# Recognizing a helical surface on an AraC-family regulator

A surface that mixes hydrocarbon with charge asks a binder to cover nonpolar side chains without stranding the polar groups beside them. That was the problem posed by this putative AraC-family transcriptional regulator from Burkholderiales. All structures and changes in binding described here were computed, not measured.

Target sequence: MAVDRAYRSEDLSIASLATRLSAPEYRLRRLINQRLGHRNFNAFVNGFRLAEAMAALADPGKRDLPVLTIALTAGFQSIGPFNRAFKTATGLTPTEFRREKLAES

Starting 86-residue minibinder: HKKEEEIDKLFEEVEKKFLKKLDDDLYEIAFGNGISKEKFEKIRKEAKKAVKKQAKQFGGHVSKEMIKTIYFGYMIIFIIRLKEEQ

Folding the sequences together gives this model.
């Protein structure tokens, strides 16, 4: 619950995270770039949010939740950016991914 | 069965090759916030378990980059939680 809200907040920024960690912003940017390979903070945040969305799409208990609802719950601002990021990361649309993961004979 | 074993092996590879330096950097931040090595190791184990659980849900769509990203996110959140609990 607290974990879920930390990365979903619209107030999440490199500055706010640095303050909460009592660490310089440049150190966090360096970790994100050098250790994780993300070009910037937003790319890291989107990657983490995508993982939450993938878990929700793969959950049979959430098969009836609209894709838009899942995207917003994960912290994306709108469906367009979510769809683009999801397709780039997985090679599938969110609907295709859900269908694949929930397919049972 | 086999997908779970493949995910465990992938995580172990990421851990051995990539997470050591990340953990050193994260521990420096945690230590600066008054977090003991014991508590840091506890959240490391917690993050590892959480990443593996999520990766099982992804099946064949899990990558080393995703594992690193998810792990880092959990570690950051857990460090903040420990700091704020004092």
């Amino acid at each position: 619950m607290a974990v879920d809200r930390a990365y979903r907040s619209e107030d999440l920024s490199i500055a706010s995270l640095a303050t909460r960690l009592s660490a310089p912003e440049y150190r966090l940017r360096r970790l994100i770039n050098q250790r994780l390979g993300h070009r910037n903070f937003n790319a890291f945040v989107n990657g983490f949010r995508l993982a939450e969305a993938m878990a929700a799409l793969a959950d049979p208990g959430k098969r009836d939740l609209p894709v838009l609802t899942i995207a917003l719950t994960a912290g994306f601002q709108s469906i367009g950016p979510f769809n683009r990021a999801f397709k780039t990361a997985t090679g599938l649309t969110p609907t295709e991914f859900r269908r694949e993961k929930l397919a049972e004979s | 069965h086999k997908k779970e074993e493949e995910i465990d092996k992938l995580f172990e590879e990421v851990e051995k090759k990539f997470l050591k330096k990340l953990d050193d950097d994260l521990y420096e931040i945690a230590f600066g916030n008054g977090i003991s090595k014991e508590k840091f190791e506890k959240i490391r184990k917690e993050a590892k378990k959480a990443v593996k659980k999520q990766a099982k849900q992804f099946g064949g769509h899990v990558s080393k980059e995703m594992i690193k990203t998810i792990y880092f996110g959990y570690m950051i959140i857990f460090i903040i939680r420990l700091k704020e609990e004092q």

The binder's helix 3 ran across the target's Leu21, Phe44 and Phe48. Helix 1 lay beside target Arg27 and Arg35, while helix 2 and the following loop faced target Ala55 and Glu100. Every edit was made to the binder, starting from the running best.

## Helix 1, helix 2 and their neighbors

The predicted effect of Ile29→Thr, Gly73→Ala, Ile76→Leu and Ile77→Arg on binding was detrimental. On helix 1, threonine only grazed the target's Leu21, Ala23 and Arg27, where isoleucine had rested. On helix 3, Ala73 reached target Phe48 and Leu76 kept its partners, but Arg77 left target Val3 and Phe48. Lost nonpolar contact plausibly outweighed the gain.

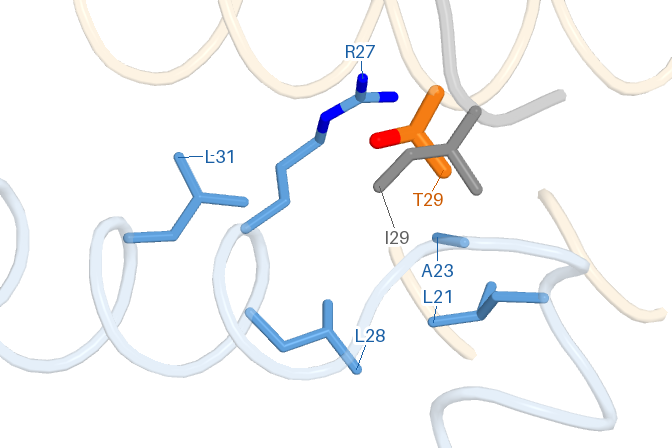
Ile29→Thr beside target Leu21, Ala23 and Arg27, with the old side chain gray, the new one orange and target residues blue. Only one of the repeated predictions is pictured each time, with dashes for its possible hydrogen bonds; only those that persist from model to model count as bonds in the text.

Where Glu28→Tyr and Phe58→Tyr were made, computed affinity slipped. Tyr28 leaned on target Arg27, and Tyr58 on helix 2 added a hydrogen bond to the backbone of target Ala51. However, binder Ile29 and Asn33 lost contacts with target Leu21 and Ser22, respectively, which may have cost more. The starting design remained the running best.

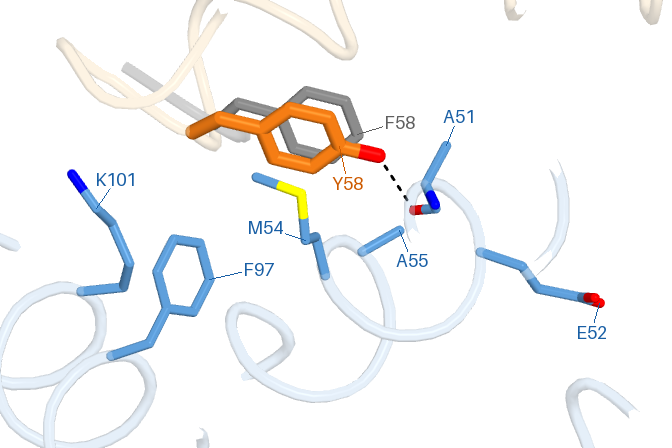
Phe58→Tyr near target Ala51, Met54, Ala55 and Lys101.

After His61→Tyr and Glu65→Gln, the binder was predicted to hold the target more tightly, and both edits were carried forward. In the loop, tyrosine kept histidine's hydrogen bond to target Glu100 and spread beyond Leu92 and Phe97 to Thr90 and Lys101. On helix 3, where glutamate had no steady partner, Gln65 met target His38 and bonded to the backbone of Leu36 and Gly37. An amide can donate hydrogen bonds that a carboxylate cannot, though either edit could explain the gain.

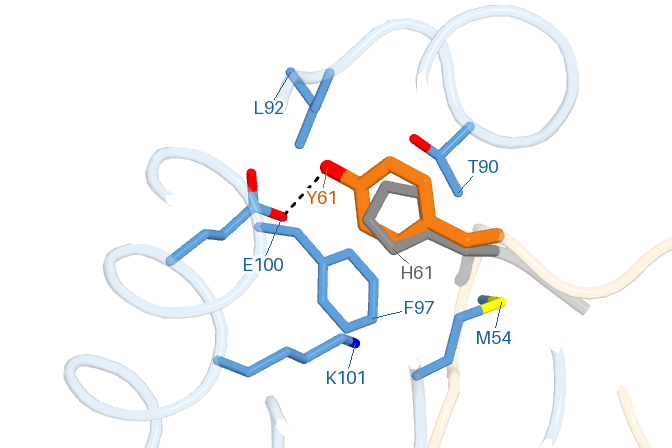
His61→Tyr among target Thr90, Leu92, Phe97 and Glu100.

The next design carried His1→Ser and Gln57→Lys, and was modelled as a tighter binder, becoming the running best. Position 1 had no lasting contact, and position 57 on helix 2 merely skimmed the target, now also near its Asp59. Charge attraction was possible, but the contacts did not explain the improvement.

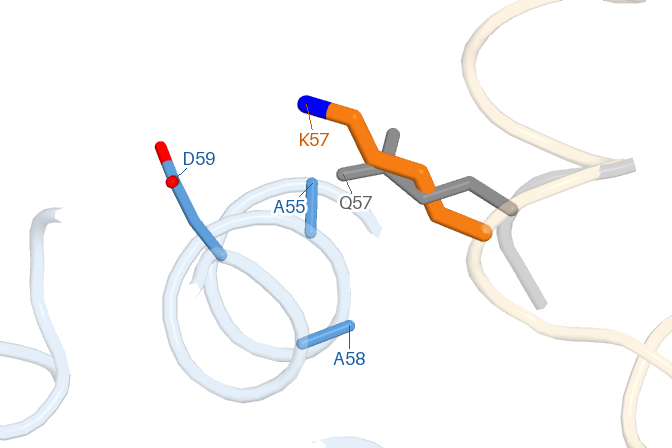
Gln57→Lys near target Ala55, Ala58 and Asp59.

## Helix 3 and its surroundings

Predicted binding after Thr69→Ser and Ile79→Met was greatly reduced. Thr69 had hydrogen-bonded to target His38 while nestling against Phe44, Gly47 and Phe48. Serine, lacking the methyl group, bonded instead to the backbone of target Asn40, and the binder shifted. Met79 still met target Leu21, so suspicion fell mainly on position 69.

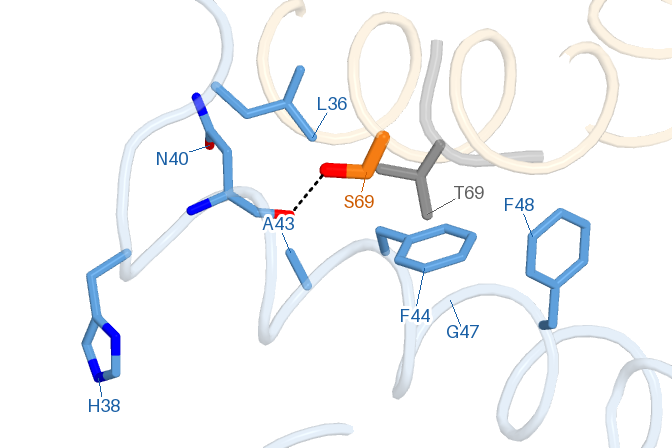
Thr69→Ser among target His38, Asn40, Phe44 and Phe48.

Phe58→Met, Lys68→Val, Ile76→Ala and Phe78→Val were expected to make a far looser binder than the running best. Met58 gave up the ring's hold on target Ala51, Met54 and Ala55, and Ala76 lost target Leu17 and scarcely reached Leu21. Positions 68 and 78 had little or no contact to lose, suggesting that the uncovered nonpolar patches were responsible.

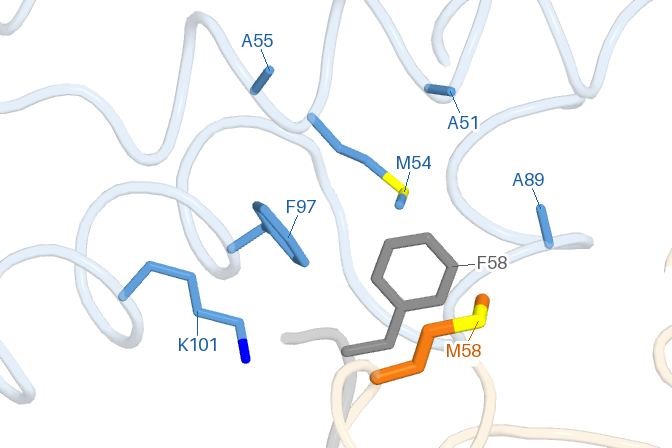
Phe58→Met near target Ala51, Met54 and Ala55.

The computed effect of Asp25→Glu and Ile70→Val was neutral, and neither was retained. The longer acid on helix 1 preserved the salt bridge to target Arg35 and the contact with Leu31. Valine on helix 3 only brushed target Phe48 and Ala51, where isoleucine had sat against Ala51, so that contact appeared dispensable.

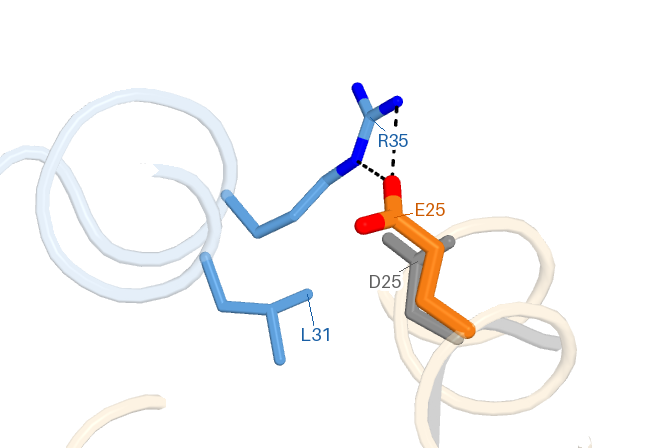
Asp25→Glu beside target Leu31 and Arg35.

Where Gln54→Ile, Lys68→Phe, Ile70→Pro and Phe78→Tyr were made, predicted affinity fell steeply, and the binder could not be placed reliably. Gln54 had bonded to the backbone of target Ala51, which an isoleucine side chain cannot do. Proline may also have disrupted helix 3, but the causes could not be separated.

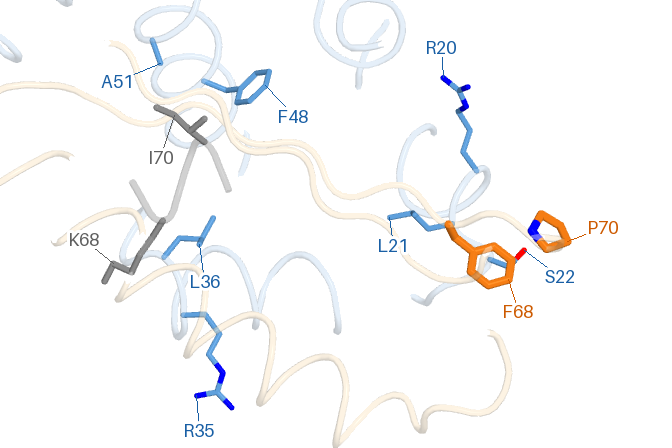
Ile70→Pro and Lys68→Phe, laid onto the earlier design's pose, with target Arg35, Leu36, Phe48 and Ala51.

After Ile76→His and Glu84→Phe, the modelled binder held on far more loosely. His76 still lay against target Leu17 and Leu21, but brought a polar ring to a hydrocarbon patch. Further along helix 3, Phe84 forfeited the salt bridge to target Arg20 and found no steady replacement. Either change could have been costly.

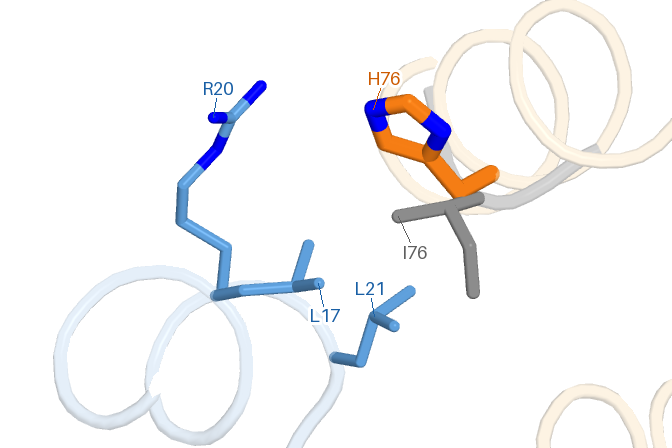
Ile76→His beside target Leu17, Arg20 and Leu21.

Ala50→Lys and Ile70→Val were evaluated together, giving a predicted tighter binder that became the running best. Position 50 on helix 2 had no stable target contact before or after, and Val70 again only skirted target Phe48 and Ala51. Valine's earlier appearance in a neutral design hinted that the lysine mattered, but the contacts offered no mechanism.

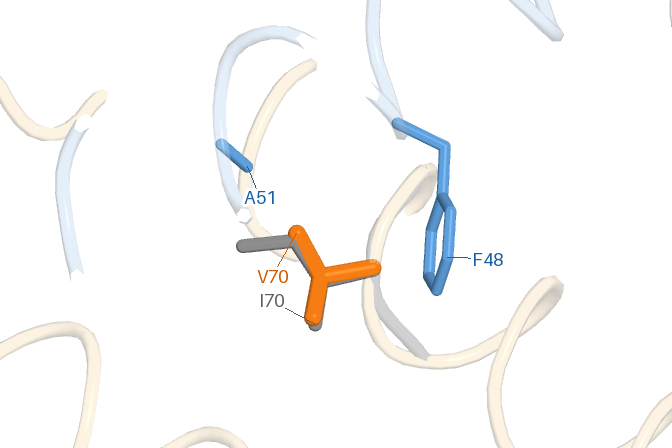
Ile70→Val near target Phe48 and Ala51.

Computed binding after Asp25→Tyr and Phe72→Ile was sharply reduced. Tyr25 exchanged the salt bridge with target Arg35 for a hydrogen bond and side-chain contact. On helix 3, Phe72 had spanned target Leu31, Ile32, Leu36 and Phe44, whereas isoleucine missed Ile32. The smaller, branched side chain may have filled this hydrophobic patch poorly.

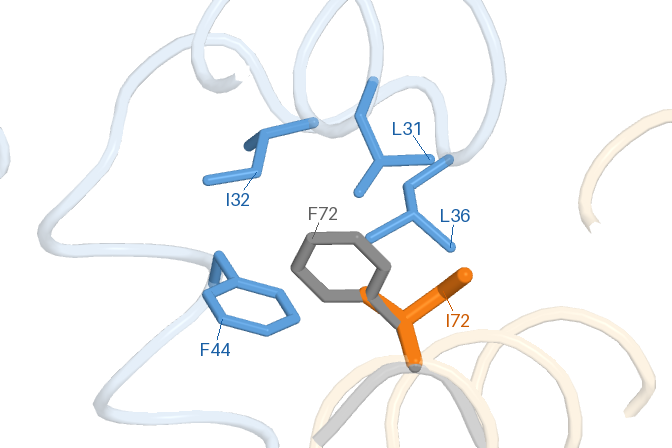
Phe72→Ile among target Leu31, Ile32, Leu36 and Phe44.

Asp25→Asn and Ile80→Tyr were expected to make a much looser binder. Uncharged Asn25 lost the salt bridge to target Arg35. Tyr80 stayed against target Arg20 but left Leu21, while binder Ile79 also lost that leucine and binder Glu84 lost its salt bridge. The bulky ring may have unsettled the end of helix 3.

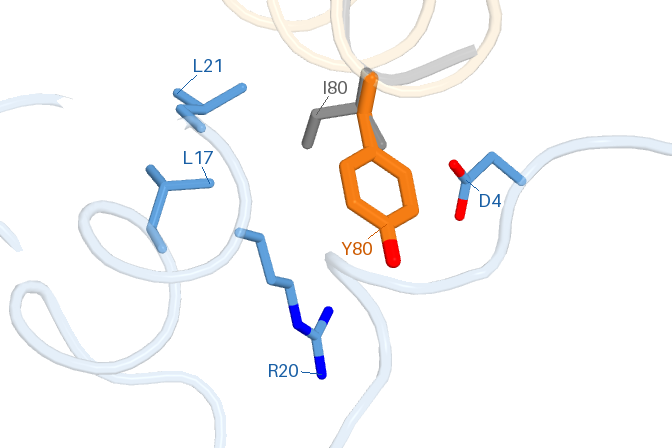
Ile80→Tyr near target Leu17, Arg20 and Leu21.

## The end of helix 2 and the adjoining loop

The predicted effect of Lys57→Leu and Met66→Ile was severely detrimental, and no dependable bound arrangement emerged. Lys57 had made only glancing contact, whereas Met66, early in helix 3, had rested on target Met54. Replacing that flexible chain with a branched one was a plausible but unproven cause.

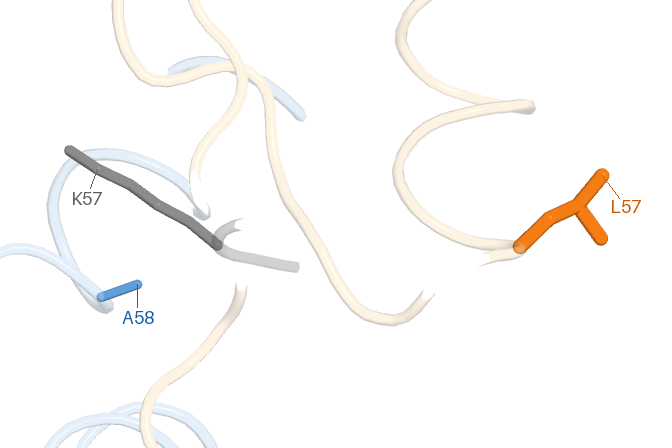
Lys57→Leu, laid onto the earlier design's pose, near target Ala58.

Where Leu22→Ile and Phe58→Ile were made, modelled affinity dropped sharply, again without a trustworthy placement. Leu22 on helix 1 had lain along target Arg35, and Phe58 had covered target Ala51, Met54 and Ala55. Both replacements branch close to the backbone and could have altered helix packing, but there were no new contacts to judge by.

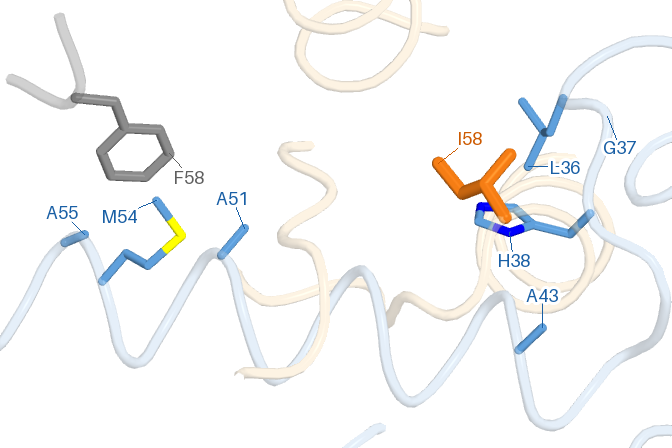
Phe58→Ile, laid onto the earlier design's pose, with target Ala51, Met54 and Ala55.

Predicted binding after Lys57→Phe and Ile79→Met was reduced. Phe57 settled against target Ala55, Ala58 and Asp59, making more contact than lysine had, and Met79 kept target Leu21, although binder Ile29 lost it. That loss, or the removal of a positive charge near an acid, may have offset the added contact.

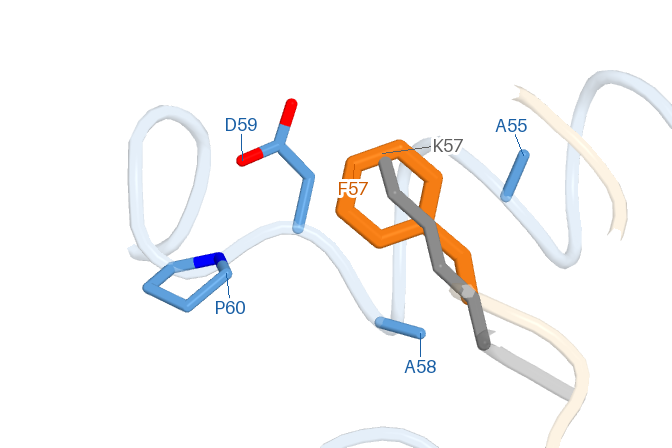
Lys57→Phe beside target Ala55, Ala58 and Asp59.

The design with Gln54→Val, Phe58→Ile, Gly60→Arg and Lys68→Met was computed to be a tighter binder, and all four edits were carried forward. Arg60 gave the loop a salt bridge to target Glu100, and Met68 rested on target Leu36, which lysine had hardly reached. Val54 kept target Ala55 but lost a hydrogen bond to Glu52. Ile58 let go of target Ala55 while retaining Ala51, Met54 and the backbone bond to Lys101. No edit could be credited alone, but isoleucine at 58 was evidently acceptable in this company.

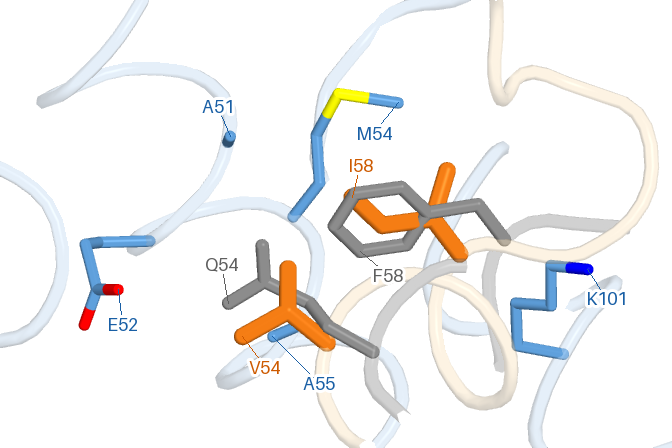
Phe58→Ile and Gln54→Val near target Ala51, Glu52, Met54 and Ala55.

## Helix 1 and the rim of the site

After Asp25→Tyr and Glu28→Gln, the binder was predicted to hold on about as tightly as the running best, which stayed unchanged. Tyr25 traded the salt bridge to target Arg35 for contacts with Arg27 and Leu28, including a bond to the latter's backbone. Gln28 gained a hydrogen bond to target Arg27. These gains may have compensated, and they made Phe72→Ile the likelier culprit in the earlier design containing Tyr25.

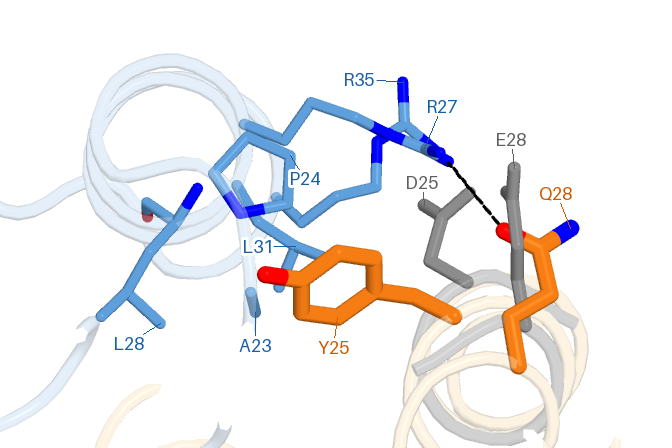
Asp25→Tyr and Glu28→Gln near target Arg27, Leu28, Leu31 and Arg35.

Phe11→Val and Lys57→Met were expected to leave the binder neither tighter nor looser, and were not adopted. Position 11 had no steady target partner in either form. Met57 extended lysine's contact with target Ala55 to Ala58 and Asp59, but broader coverage here again came without a net benefit.

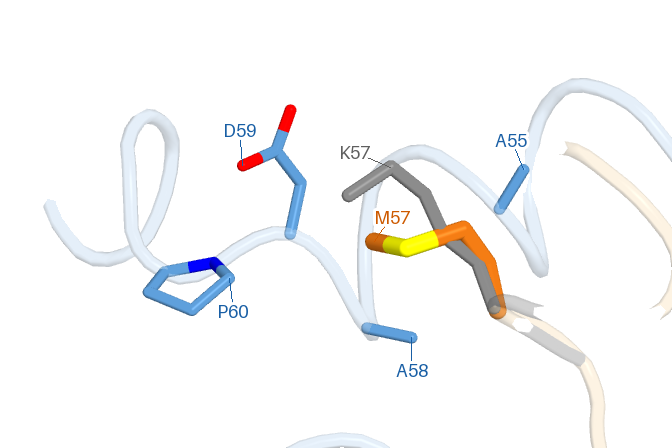
Lys57→Met beside target Ala55, Ala58 and Asp59.

The modelled effect of Lys21→Gly and Asn33→Ala was neutral, leaving the running best in place. Gly21 largely gave up contact with target Arg35, and Ala33 lost the hydrogen bond to the backbone of target Leu21. These helix 1 interactions apparently contributed little, perhaps because water could substitute for them.

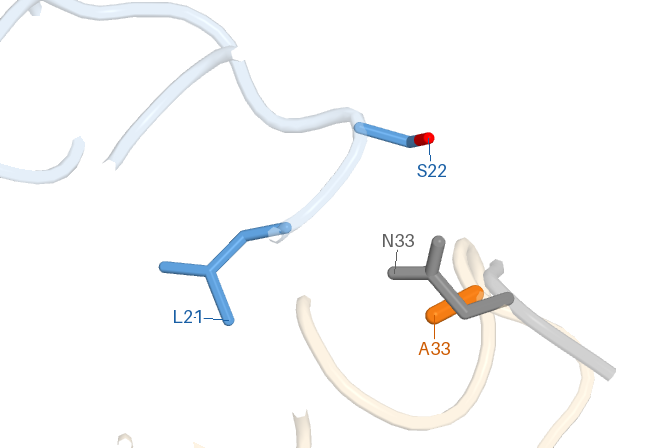
Asn33→Ala near target Leu21 and Ser22.

## The interface as a whole

The best design combined His1→Ser, Ala50→Lys, Gln54→Val, Gln57→Lys, Phe58→Ile, Gly60→Arg, His61→Tyr, Glu65→Gln, Lys68→Met and Ile70→Val. It was predicted to bind far better than the starting design, with a confidently modelled interface.

Final sequence: SKKEEEIDKLFEEVEKKFLKKLDDDLYEIAFGNGISKEKFEKIRKEAKKKVKKVAKKIGRYVSKQMIMTVYFGYMIIFIIRLKEEQ

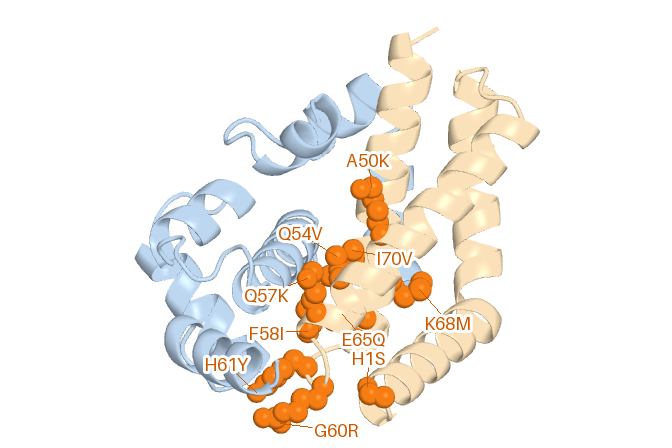
The final complex, with the target pale blue, the binder pale orange and side chains that differ from the start as orange spheres.

The predictions favored a largely nonpolar helix 3 as the core of the interface: Thr69 with both its hydroxyl and methyl groups, an aromatic Phe72, and aliphatic Ile76, Ile77 and Ile80, flanked by Met66 and Met68. On helix 2, position 58 suited a hydrophobe able to cover target Ala51 and Met54, either phenylalanine or, depending on the accompanying edits, isoleucine.

Around that core, the favored designs matched polar groups to specific partners. Binder Tyr61 and Arg60 engaged target Glu100, binder Gln65 bonded to the target's backbone, and binder Glu84 paired with target Arg20. Position 25 accepted either acid, or tyrosine when new contacts replaced the salt bridge, and positions 21 and 33 tolerated trimming.

The predictions disfavored designs that shrank the core side chains, put polar or charged groups among them, set a bulky ring at 80 or introduced proline into helix 3. Because edits always came in groups, these preferences remained inferences, and added contact at the rim did not by itself ensure tighter predicted binding.